User: How can a nanobody grip a site that mixes greasy aromatic rings with charged side chains and polar backbone? The target is a fibronectin-binding protein from Rhodobacterales, possibly one domain of it.

Target: MTHPFPTRREVLGSLLAAAVFAGAAAAQSISGSYRAEGRNPDGSTYSGTVQINDNGGVVEMNWQVGAQAYAGTGTRNGDVVWVDWGDTYPVVYVRMPSGELHGTWSNGRALERLIP

Starting nanobody: QVQLVESGGGSVQAGGSLRLSCAASGSISSIKIMGWFRQAPGKEREGVAALSTRSGNTYYADSVKGRFTVSLDNAKNTVYLQMNSLKPEDTALYYCAARGEILMGLVFSGKPDYWGQGTQVTVSA

Computed backbone of the complex, before any changes:
Amino acid sequence: MTHPFPTRREVLGSLLAAAVFAGAAAAQSISGSYRAEGRNPDGSTYSGTVQINDNGGVVEMNWQVGAQAYAGTGTRNGDVVWVDWGDTYPVVYVRMPSGELHGTWSNGRALERLIP
Amino acid sequence: QVQLVESGGGSVQAGGSLRLSCAASGSISSIKIMGWFRQAPGKEREGVAALSTRSGNTYYADSVKGRFTVSLDNAKNTVYLQMNSLKPEDTALYYCAARGEILMGLVFSGKPDYWGQGTQVTVSA
């Protein structure tokens, strides 16, 4: 519960409440198995699977696309996920209300949708 | 713009080892993936192994996993293919290849931008 005009005590209470809500929001994980559907920079399409391990916003991703495995590490801040997978440019996703992750890679020239 | 020169091919008995080298020169800062293809007589050229130059991540065809290792010497701009436990079916012309773009789902992205001349590997029974 917030107050309209905080005093020092109410500001501390709001900070504590924000810290509690921030902790709860940070615990909202994207960990799980996803089906990946994507488009390469040359327009070719691909499909595969992705395993995501999200420990408080520290993210590990492991793709399997055909016979090839790819790996990346990154961070999640709220609904935005940034992953360094070894290219010059990261893959960046936004979490949708559906629970899907919609993203772009290769400096915006490629796309990927992750479906839980 | 990029030149690739292979070396290290030769003849070896089954079970033996060879190390192939591919020295890259020219506009090499644009290369994102380097690797090896091979072509056996009467067969289509196939990807063997590849490596991302930035991350060091490696990719292998199923037929060579556990036997072949791809690596990069950044100081020499040279990619290597260490081939162990060679079999007669590994006999082929081996090509170094490079590309400025990574494509998901391929050992080596689509059509490589640059090719070497090839080096012959012959494995006798």

Expert: It has to cover the rings while giving polar groups partners to replace the water they lose. All structures and binding effects here are computed, with no experimental test. Numbering runs sequentially along each chain rather than by an antibody scheme, and mutations are always in the binder.

User: Would L106Q, in CDR3, loosen the grip?

Expert: No, the predicted grip tightens. Leucine only grazes target Q68 and Y70, whereas glutamine hydrogen-bonds to target S44, probably making better use of a polar spot. L106Q is kept.

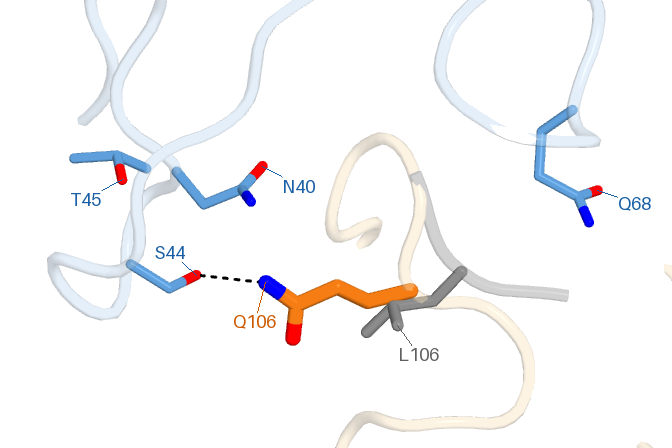
L106Q near target N40, S44, T45 and Q68, with the old side chain gray, the new one orange and the target blue. Dashes in these pictures mark polar contacts in a single prediction; some don't hold up in repeat predictions, and the text doesn't count them.

User: Where does G105Y land relative to the best design so far?

Expert: Far below it in the predictions. Tyrosine meets target V65 and G66, but glycine's backbone hydrogen bond to target Y70 disappears. Binder M104 and V107 also lose target W63 and Q68, respectively, suggesting that the ring displaces the loop.

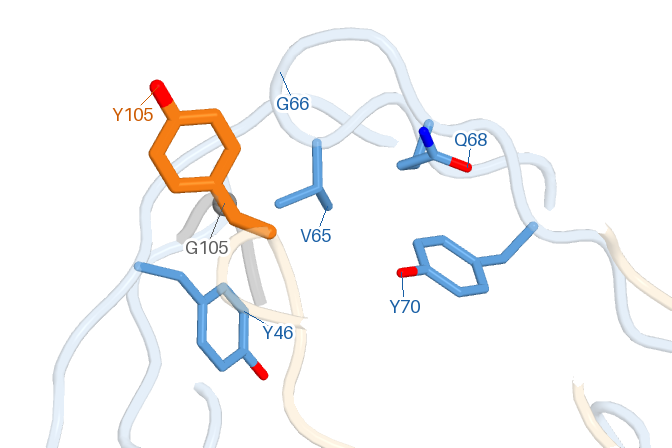
G105Y near target V65, G66 and Y70.

User: Tell me whether K32Y/E101M/G105N binds better or worse.

Expert: Far worse, as modeled, with no reliable placement on the target. K32 in CDR1 and E101 in CDR3 give up the charges that pair with target D87 and R109, and the glycine bonded to target Y70 is replaced. Any of these could matter.

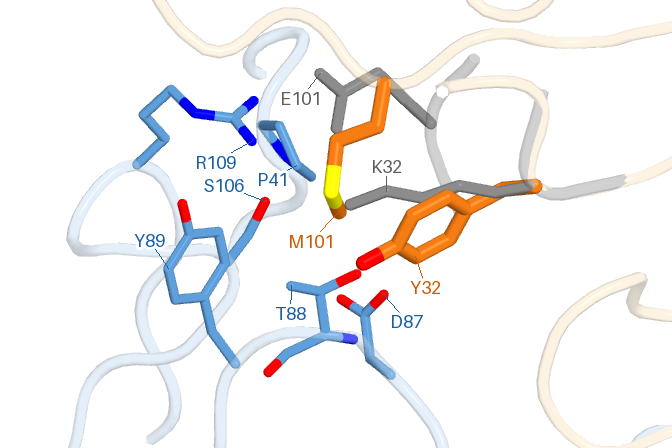
K32Y and E101M overlaid on the earlier pose, near target P41, D87 and R109.

User: Would R54S/S55A/E101N lose grip?

Expert: Yes, it is expected to loosen. In CDR2, R54 forms a salt bridge with target D84 and hydrogen-bonds to the backbone of target G86 and D87; serine keeps only the G86 bond. A55 still touches target G86, while N101 retains target P41 but loses the bridge to target R109. The two missing charge pairs are a plausible cause.

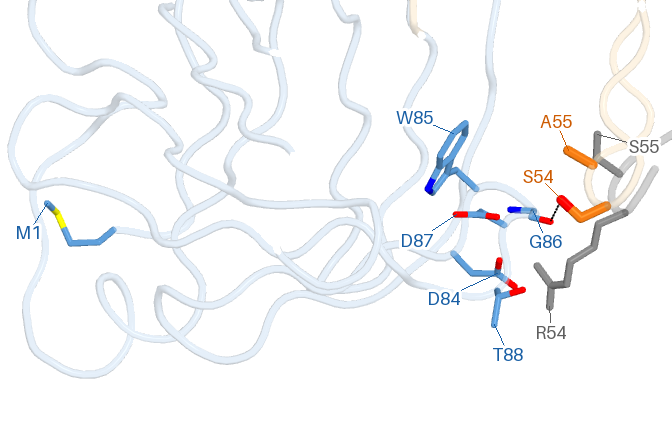
R54S and S55A near target D84, G86 and D87.

User: Where does S55D land?

Expert: On par in predicted binding, so S55 stays. Aspartate loses serine's contact with target G86. Binder R54 trades its backbone partners, target G86 and D87, for target W85, and binder G105 gains a bond to target Q68, perhaps evening things out.

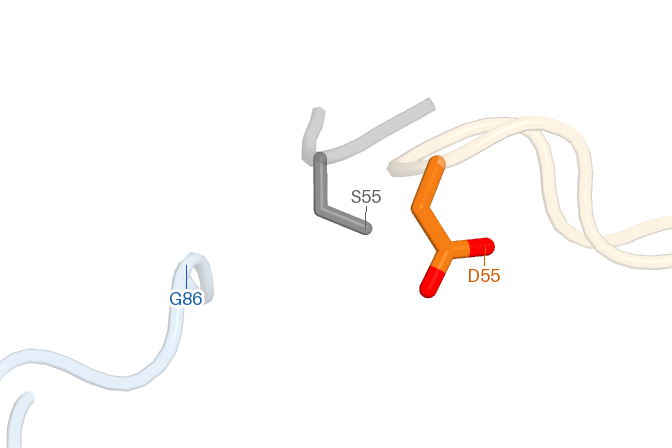
S55D beside target G86.

User: Is R54E/L103M/G105P better or worse?

Expert: Worse, by prediction. E54 hydrogen-bonds to target T88, but loses arginine's salt bridge and brings negative charge near target D87. M103 adds target P41 to leucine's contacts, target N40 and D42. P105 touches target V65 but lacks a backbone NH, and the bond to target Y70 is gone. Repulsion and altered loop geometry may both contribute.

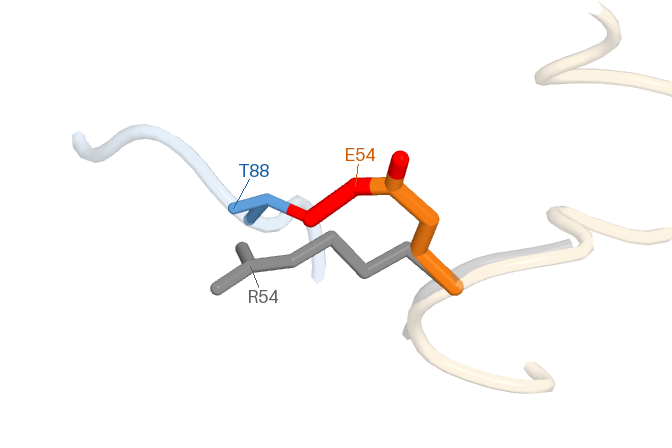
R54E near target T88, with the old binder overlaid on the new pose.

User: Would L103I weaken the hold?

Expert: Yes, the modeled hold weakens. Isoleucine still rests against target N40 and D42, but binder M104 loses target W63 and binder Q106 loses its bond to target S44. Branching close to the backbone may nudge these neighbors out of place.

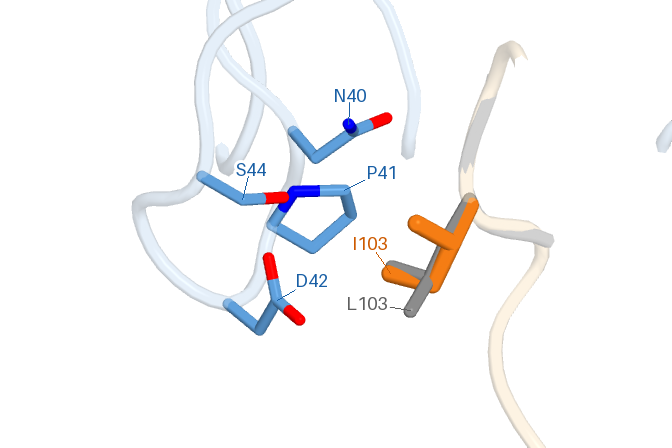
L103I near target N40, D42 and S44.

User: How does M104Y/G105W/Q106T compare with the best design so far?

Expert: It is predicted to fall far below, with no trustworthy bound arrangement. M104 normally nestles among target Y46, W63, V65, Y70, W85 and W105, its backbone bonded to target N40. Flexible methionine may fit where a rigid ring cannot, though the residues bonding to target Y70 and S44 change too.

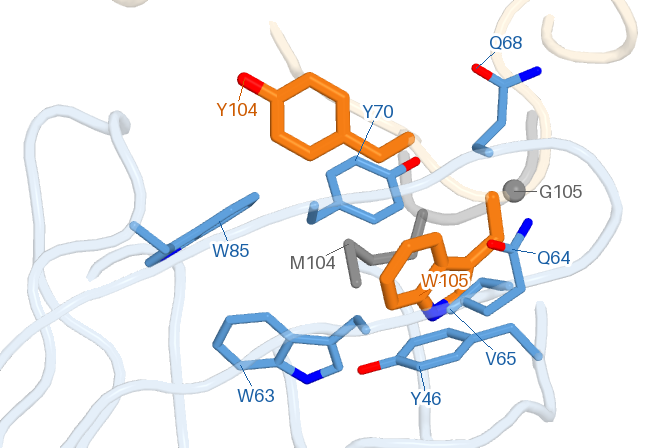
M104Y and G105W overlaid on the earlier pose, near target Y46, W63, Y70 and W85.

User: Does E101S/L103A/M104V bind better or worse?

Expert: Far worse in the predictions, and where it sits is uncertain. Serine cannot form the salt bridge to target R109, alanine offers target N40 and D42 less surface, and valine probably reaches less deeply into the aromatic pocket. Their effects cannot be separated.

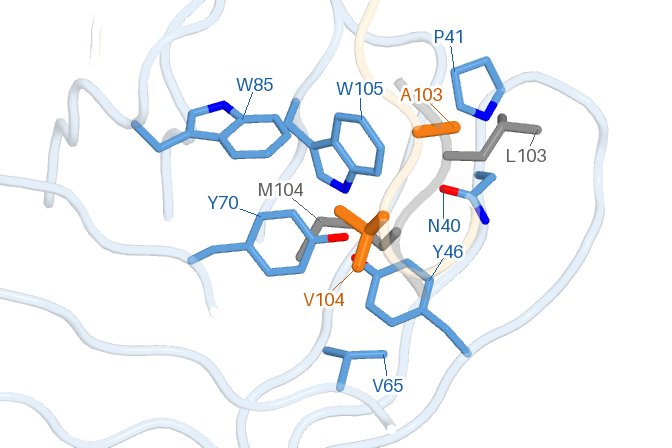
M104V and L103A near target N40, Y46, Y70 and W85.

User: Would Y59T/L103W/Q106S lose grip?

Expert: Yes, the computed grip loosens greatly. In CDR2, T59 hydrogen-bonds to target Q68, which tyrosine leans against. W103 keeps leucine's partners and adds target P41 and a backbone bond to target Y70. However, S106 loses target S44 and binder R54 loses target D87, so accommodating tryptophan may cost more than the new contacts return.

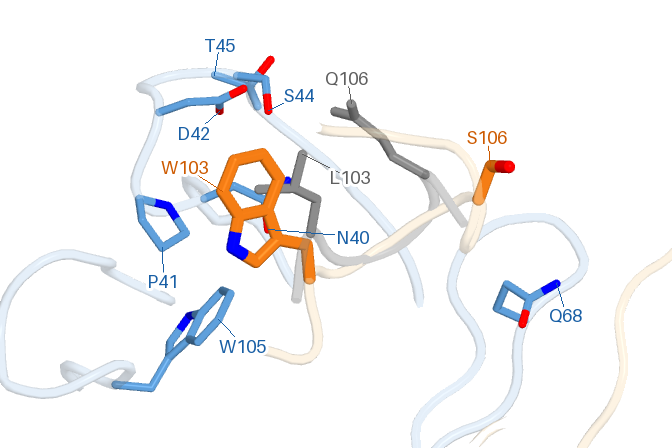
L103W and Q106S near target N40, P41, D42 and S44.

User: Where does E101L/I102V/V107M land?

Expert: Below the best design so far, as modeled. L101 keeps target P41 but loses the bridge to target R109. V102 keeps target W85 but drops target D87, and M107 only brushes target Q68, where valine sits snugly. These CDR3 losses may add up.

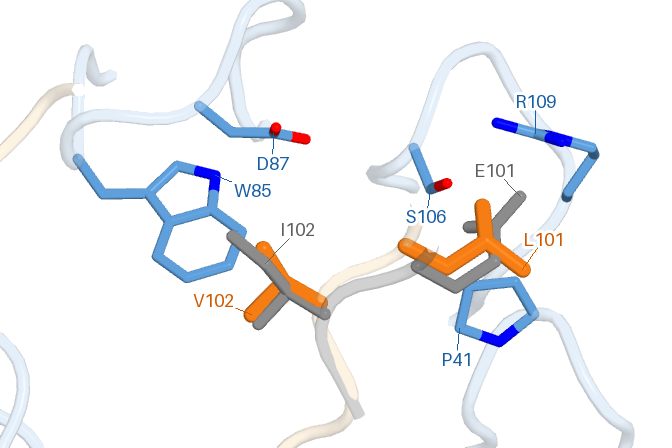
I102V and E101L near target P41, W85, D87 and R109.

User: Tell me whether Y59I/G105N helps or hurts.

Expert: It hurts predicted binding. I59 still touches target Q68, while the backbone bond at binder position 105 switches from target Y70 to Q68. Binder R54 also loses contacts along target G86 to T88, suggesting a shift across the interface.

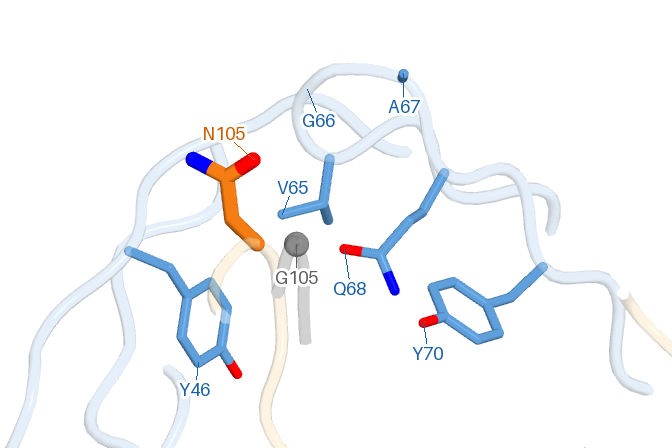
G105N near target V65, Q68 and Y70.

User: Would S52R/G100R/E101D loosen the grip?

Expert: No, it is expected to tighten. In CDR2, S52 has no steady partner, whereas arginine's long side chain lies against target W85 and hydrogen-bonds to the backbone of target W85 and G86, as binder R54 gives up its G86 bond. Position 100 makes no lasting contact either way, and D101 retains target P41 and R109. R52 offers a plausible explanation, but no design isolates it. All three mutations carry forward.

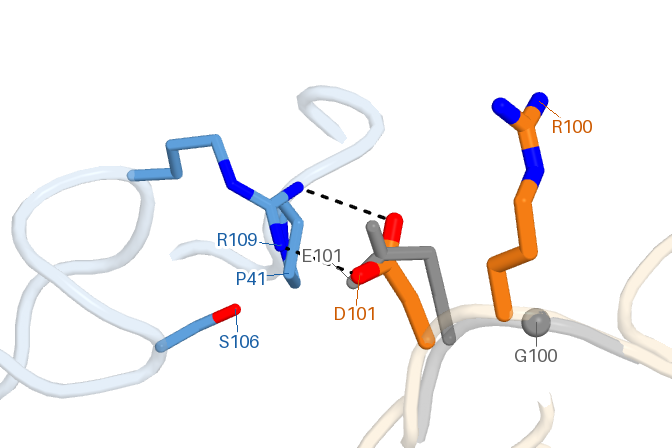
E101D and G100R with target P41, S106 and R109.

User: Where does I33M/S109T land against that design?

Expert: Above it in the predictions, so both are kept. Neither position 33 in CDR1 nor 109 in CDR3 touches the target consistently, before or after, so the contacts do not explain the gain.

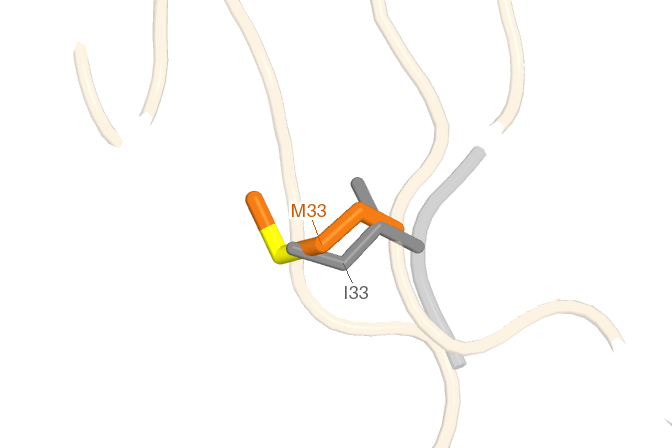
I33M, with no target residue close enough to draw.

User: Is L103N better or worse?

Expert: Worse, as computed. Asparagine keeps target N40 and D42 and adds a hydrogen bond to the latter. Binder R54 gains a bridge to target D84, while binder I102 loses target D87. The new bonds may not repay the cost of stripping water from an amide.

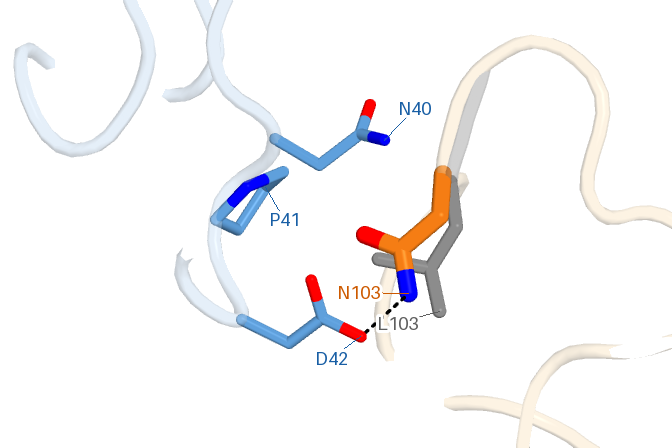
L103N near target N40, P41 and D42.

User: Would D101E lose grip?

Expert: No, the predicted grip stays about the same, and D101 remains. Both acids touch target P41 and pair with target R109, so length seems unimportant. This suggests the gain from S52R/G100R/E101D comes from one or both arginines.

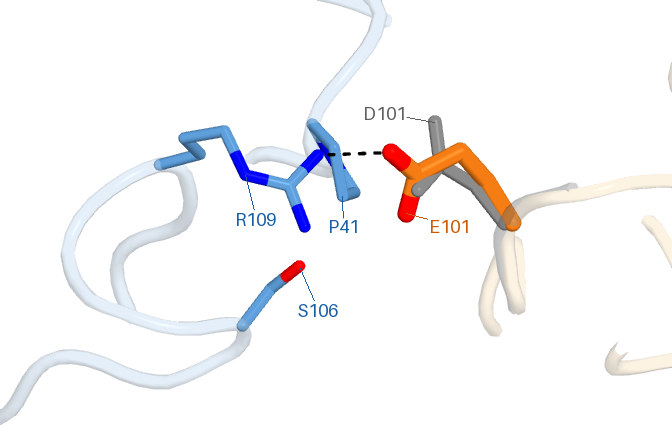
D101E near target P41, S106 and R109.

User: Which design is best overall?

Expert: The one carrying I33M/S52R/G100R/E101D/L106Q/S109T, predicted to bind far better than the start, with a confidently modeled interface.

Final nanobody: QVQLVESGGGSVQAGGSLRLSCAASGSISSIKMMGWFRQAPGKEREGVAALRTRSGNTYYADSVKGRFTVSLDNAKNTVYLQMNSLKPEDTALYYCAARRDILMGQVFTGKPDYWGQGTQVTVSA

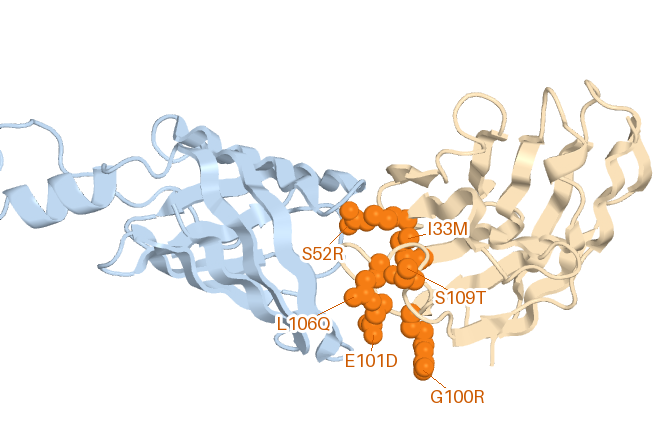
The final complex, with the target pale blue, the binder pale orange and side chains that differ from the start as orange spheres.

User: What does this target want from a binder?

Expert: The predictions favor a CDR3 that places flexible, hydrophobic M104 among the target's aromatic rings, with I102 against target W85 and L103 against target N40 and D42. They favor glycine at binder position 105, whose backbone bonds to target Q68 and Y70, and glutamine at 106 to reach target S44.

Around that core, the favored design pairs binder K32 with target D87 and an acid at binder position 101 with target R109. Binder R52 and R54 supply hydrogen bonds to the target backbone from W85 to D87.

The clearest things to avoid are a bulky ring at binder position 105 and isoleucine or asparagine at 103. Replacing M104 or R54, or removing the charge at 101, also looks unfavorable, though that evidence comes only from combined mutations.